The target is a DUF6877 family protein from Bacillus, or possibly one domain of it: DKKSTQGSRKLQKQHLLIFEQNSYLKEKSENMDELNKIAHLLPFEVLTDIKSRLTDWIASGGSWDDPYIKQQFRYAKRVAERMEEMKNDKH

The starting design is an 89-residue minibinder: SKEIYKEKFEKTLKEVPGITEEQVEEVVEVAFEQVEKATSVRQVLQIILNLMKKVFKEQGIEWDDLDEETLRIINKLDPVMVEYFRSLQ

The site is mostly helical, with the target's aromatic W57, Y68 and Y75 lying among its arginines R53, R74, R78 and R82. Binder helix 3 covers W57 and Y68, the following loop runs past R74 and R78, and helix 4 lies across Y75 and R53.

All structures and changes in binding described here come from computation, not experiment. Each round mutates the reference, meaning the best design so far, and its mutations are kept only if the variant becomes the new reference.

## Round 1: positions 49, 71 and 75

With L49→F, L71→D and N75→W, predicted binding is weaker. Binder L71 rests against target Q71, R74 and Y75, and aspartate trades that packing for salt bridges to R74 and R78. The new tryptophan keeps hydrogen bonds to target R53 and Q72, while the phenylalanine meets target P67 instead of Y68. Exposed salt bridges may repay lost packing poorly, though no mutation is tested alone.

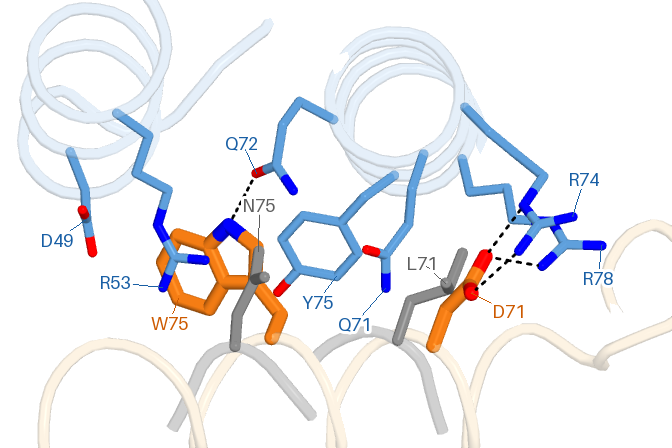
N75→W and L71→D near target R53, Q72, R74, Y75 and R78, with old side chains gray, new ones orange and target residues blue. Here and below, any dashes link polar atoms that lie close in one sampled model; the text counts only contacts that most of the models share.

## Round 2: positions 63 and 67

The loop mutations W63→T and D67→Q give a predicted loss. In the reference, binder W63 leans on target Q71, and D67 only grazes target R78. The variant cannot be placed reliably, so my suspicion that threonine fails to replace the broad indole rests on the old contacts.

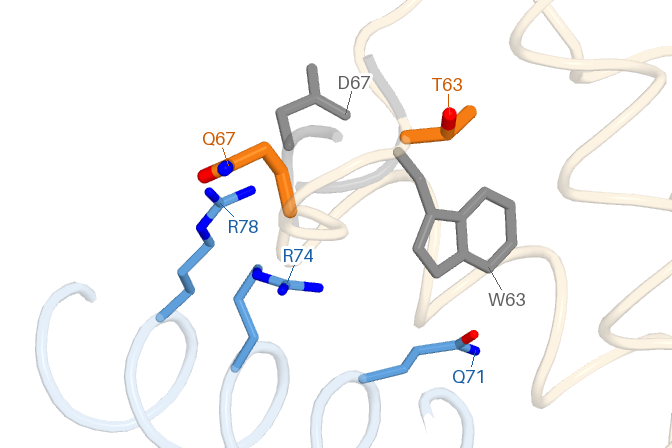
W63→T and D67→Q laid onto the reference pose, beside target Q71, R74 and R78.

## Round 3: positions 49 and 71

Pairing L49→F with L71→R makes predicted binding far weaker. No dependable pose emerges. An arginine at binder position 71 would put positive charge beside target R74 and R78. Since the opposite charge also featured in a loss, I suspect this spot prefers a nonpolar side chain.

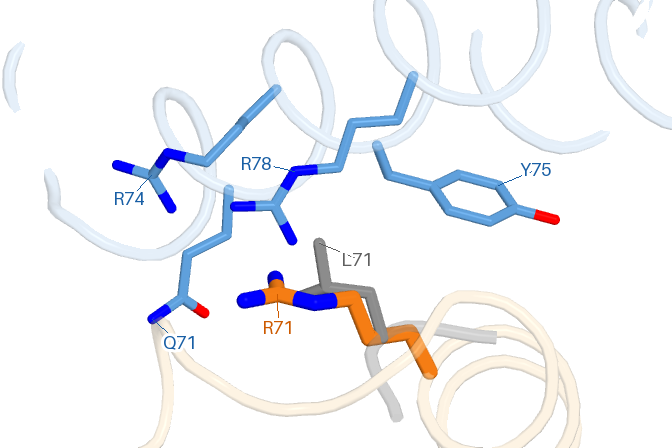
L71→R with target Q71, R74, Y75 and R78.

## Round 4: positions 49, 67 and 68

L49→T, D67→L and E68→R bring a large predicted loss. Binder E68, on helix 4, lies along target Y75, R78 and V79 and forms a salt bridge with R82. Reversing its charge while removing the neighbouring acid plausibly sets up repulsion, although the variant's placement is uncertain.

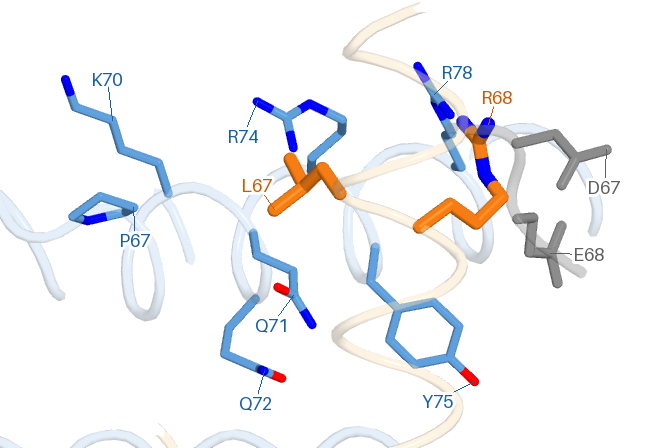
E68→R and D67→L overlaid on the reference pose, near target R74, Y75 and R78.

## Round 5: positions 65, 75 and 78

After D65→E, N75→T and D78→E, predicted binding is much weaker. Binder N75 hydrogen-bonds to target R53 and Q72, and binder D78 pairs with R53 and bonds to Y68; D65 is peripheral. Threonine has less reach than asparagine and glutamate more than aspartate, which could upset this network, but there is no trustworthy pose to check.

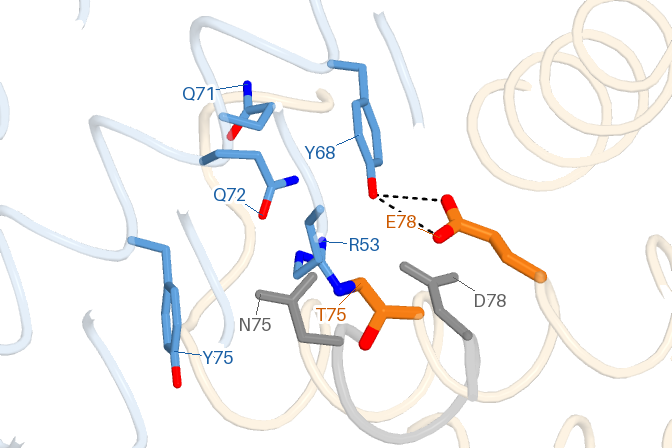
N75→T and D78→E with target R53, Y68 and Q72.

## Round 6: positions 46 and 49

Q46→E and L49→Y, both on helix 3, leave predicted binding essentially unchanged. The glutamate makes fuller contact with target W57, the tyrosine meets target P67 in place of Y68, and binder R42 loses its packing against target S60. These small exchanges may cancel, and the reference stays.

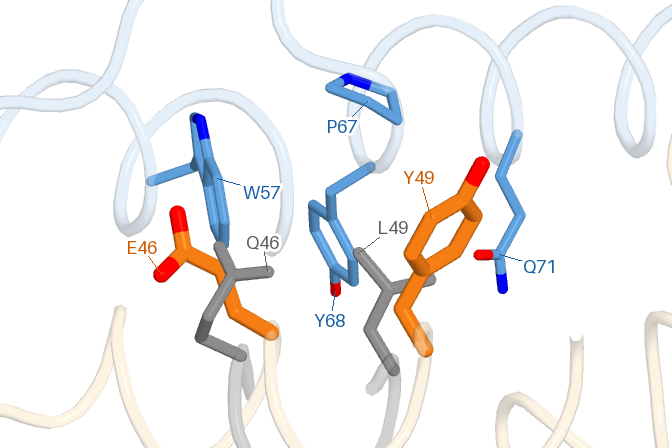
L49→Y and Q46→E with target W57, P67, Y68 and Q71.

## Round 7: positions 46 and 75

Q46→M with N75→E produces a large predicted loss. Binder Q46 only brushes target W57, so I look first to position 75. Glutamate might seem a natural partner for target R53, but it is longer than asparagine and lacks the amide's hydrogen-bond donor. With the pose unresolved, that remains an inference.

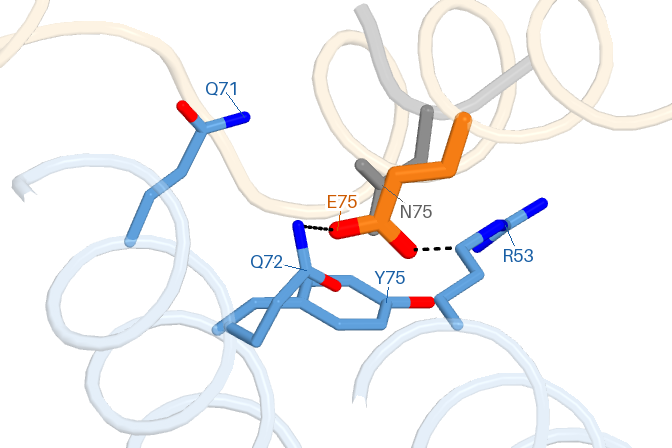
N75→E among target R53, Q71, Q72 and Y75.

## Round 8: positions 53 and 72

With K53→A and R72→H, predicted binding weakens. Binder K53 hardly reaches target P67, whereas binder R72 lies against the ring of target Y75. Histidine may fit there less comfortably, but the variant has no reliable placement and the cause stays open.

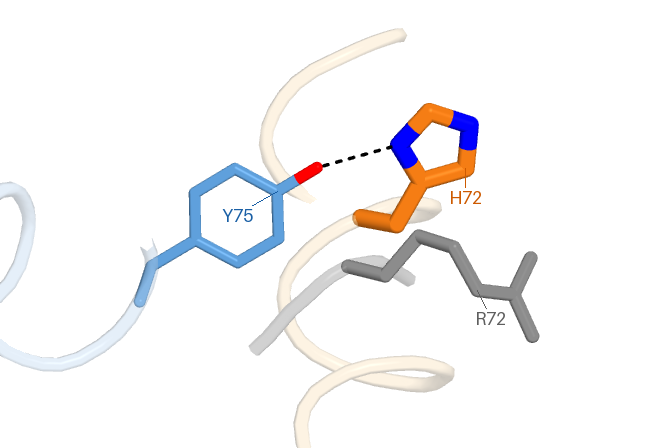
R72→H beside target Y75.

## Round 9: positions 64 and 65

D64→E and D65→S give a predicted gain, and this variant becomes the reference. Binder position 64 gives up its salt bridge and packing with target R74, but its backbone now bonds to R78 as well as R74. Binder W63 adds a backbone bond to R74, while S65 stays marginal. Some packing against target S60, Y68 and Y75 is lost. Perhaps the loop now presents its backbone better to the arginines; neither mutation can be credited alone.

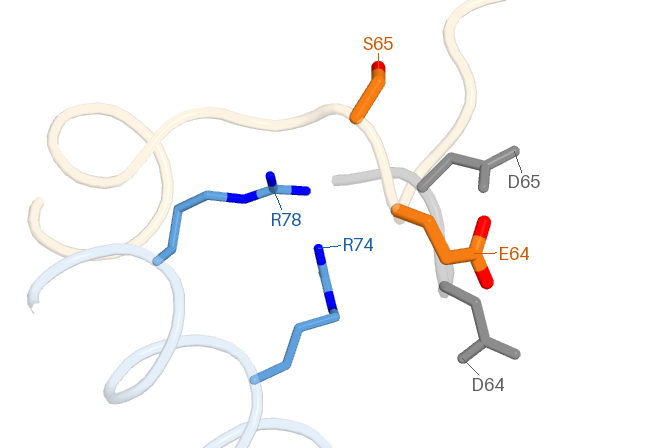
D64→E and D65→S with target R74 and R78.

## Round 10: position 79

P79→T alone makes predicted binding stronger and is carried forward. The proline scarcely meets target R53, whereas threonine hydrogen-bonds to it. Binder E68 also engages target Y75 and R82 more fully, though contacts with target G62, P67 and Q71 drop away. The benefit could come from the new bond, from relieving helix 4 of a proline, or both.

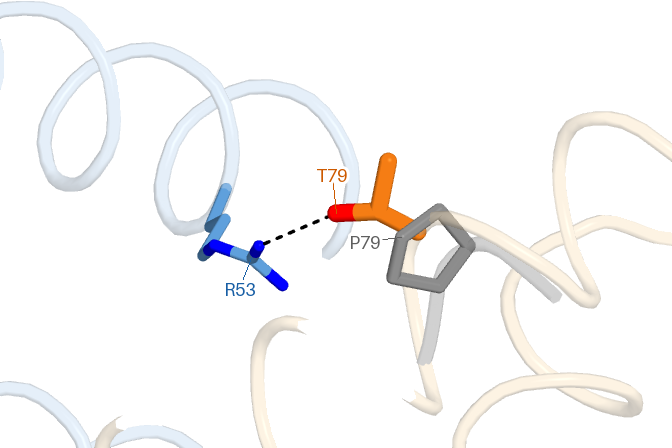
P79→T beside target R53.

## Round 11: positions 72 and 75

R72→M and N75→D cause a large predicted loss. The reference has binder R72 against target Y75 and binder N75 bonded to target Q72; the variant finds no convincing pose. Aspartate nearly matches asparagine in shape, so its charge or missing donor may matter, though methionine could share the blame.

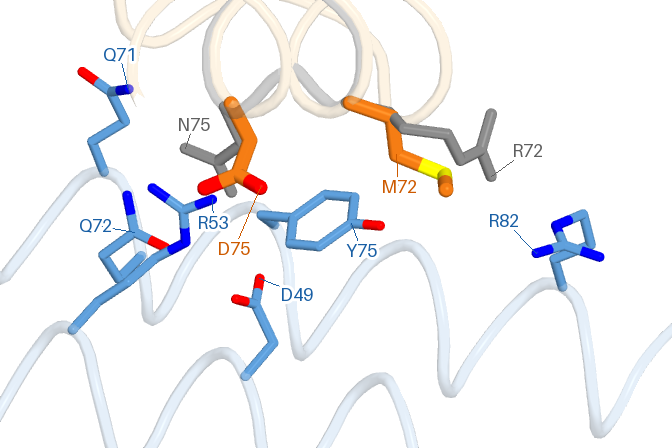
N75→D and R72→M laid onto the reference pose, with target R53, Q72 and Y75.

## Round 12: positions 65, 71 and 78

With S65→D, L71→A and D78→N, predicted binding is far weaker. Alanine removes most of the side chain that covers target R74 and Y75, and asparagine cancels the charge that pairs with target R53. Either could be costly, and the modelled complex is too uncertain to say more.

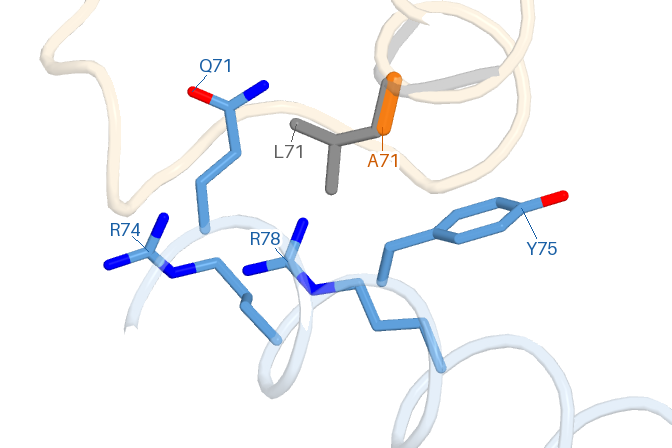
L71→A overlaid on the reference pose, with target Q71, R74, Y75 and R78.

## Round 13: positions 42 and 72

R42→K and R72→A lead to a large predicted loss. Lysine still lies against target W57 and S60, and exchanges G61 for G62, but lacks the arginine's hydrogen bond to the S60 backbone. Alanine still touches target Y75. These modest differences do not explain so large a drop.

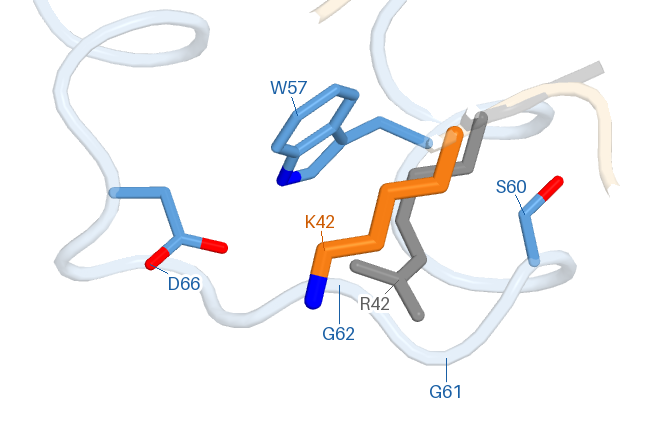
R42→K with target W57, S60, G61 and G62.

## Round 14: positions 67, 75 and 79

D67→Y, N75→Q and T79→D leave predicted binding much weaker. Glutamine keeps the amide but extends it, perhaps too far for target Q72, and aspartate replaces the threonine that bonds to target R53. The tyrosine also removes an acid near target R78. Without a credible pose, I cannot choose among these.

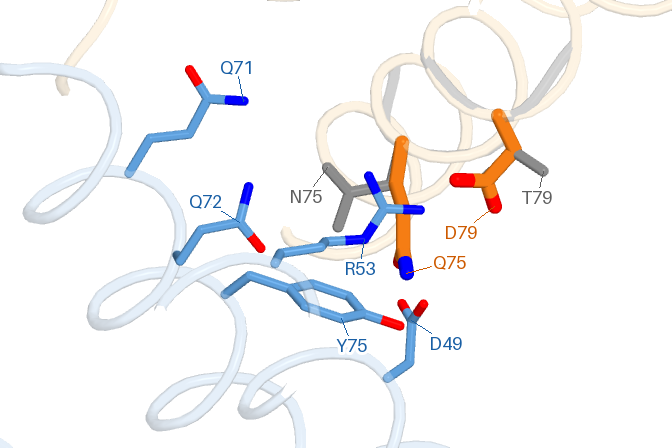
N75→Q and T79→D laid onto the reference pose, near target D49, R53 and Q72.

## Round 15: positions 45, 64 and 71

L45→V, E64→D and L71→I yield a large predicted loss. The binder shifts: position 45 leaves target W57 and Y68 for T48 and K51, position 71 leaves target R74 and Y75 for A39, and position 64 loses the arginines. The starting design held the site with D64, so I suspect the β-branched residues, which may not reproduce leucine's fit against the rings.

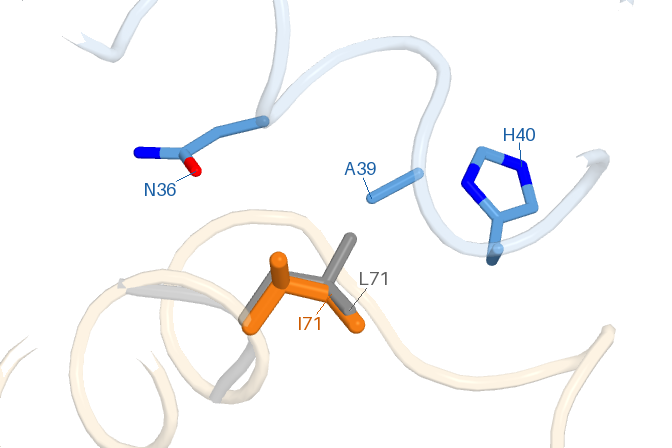
L71→I with the old binder laid onto the new pose, near target N36, A39 and H40.

## Round 16: positions 42, 49 and 72

With R42→K, L49→G and R72→A, predicted binding is stronger, and all three enter the reference. Binder K42 lies against target W57, S60 and G62, with a backbone bond to S60. Binder Q46 settles onto W57 and A72 still meets target Y75, while E64 loses its backbone bond to target R78.

Only L49→G separates this variant from round 13, so it accounts for the reversal in this background. Yet the leucine only skims target Q71, and glycine makes no lasting contact. Removing bulk may let helix 3 seat differently, though the contacts do not establish that.

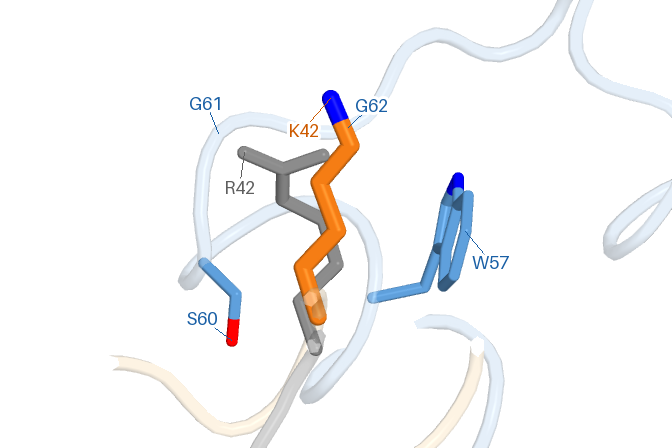
R42→K beside target W57, S60, G61 and G62.

## Round 17: positions 28 and 78

V28→I and D78→S result in a large predicted loss. Binder position 28, on helix 2, has no persistent target contact with either side chain. Binder D78 by now only grazes target R53 and Y68, serine still grazes R53, and E64 even regains its bond to target R78. The contacts offer little explanation; lost charge attraction or disturbed packing within the binder are possibilities.

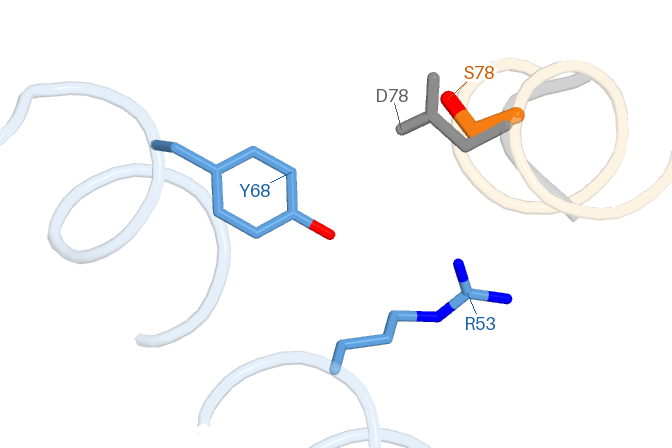
D78→S with target R53 and Y68.

## The final design and what the target wants

The best design comes from round 16, with predicted binding far stronger than at the start. It carries R42→K, L49→G, D64→E, D65→S, R72→A and P79→T.

Its sequence is: SKEIYKEKFEKTLKEVPGITEEQVEEVVEVAFEQVEKATSVKQVLQIIGNLMKKVFKEQGIEWESLDEETLAIINKLDTVMVEYFRSLQ

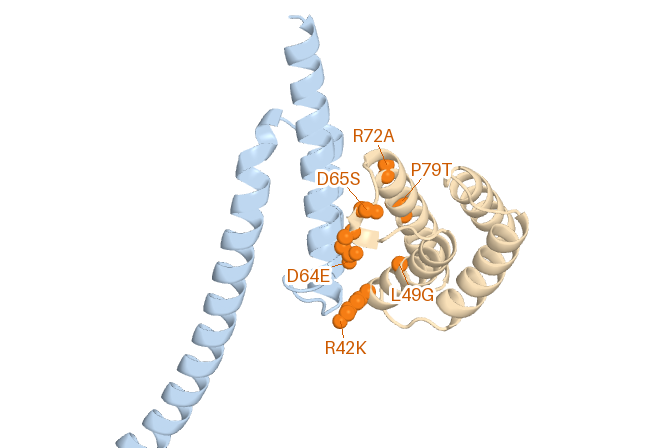
The whole final complex, with the target pale blue, the binder pale orange and side chains that differ from the start as orange spheres.

The final interface is modelled with confidence, and the predictions favor nonpolar cover for the target's rings, surrounded by well-placed polar groups. Most mutations came in combination, so individual preferences are largely inferred.

On helix 3, they favor leucine at 45 against target W57 and Y68, with Q46 and a long basic residue at 42 also meeting W57. Lysine at 42 with alanine at 72 is favored when position 49 is glycine, but not when it is leucine. In the loop, they favor tryptophan at 63 against target Q71 and the E64 and S65 pair, with the backbone at 63 and 66 bonding to target R74 and R78.

On helix 4, they favor glutamate at 68 for target R82, leucine at 71 against target Q71 and Y75, and asparagine at 75 between target R53 and Q72. Aspartate at 78 and a hydrogen-bonding threonine at 79 complete the surroundings of R53. Binder R86 also forms a salt bridge with target D56, but was never varied.

The predictions argue against positive charge at binder positions 68 and 71, against shrinking, charging or β-branching L71, and against valine at 45. Even close chemical relatives deserve caution at position 75, where every variant that replaces the asparagine is predicted to bind more weakly.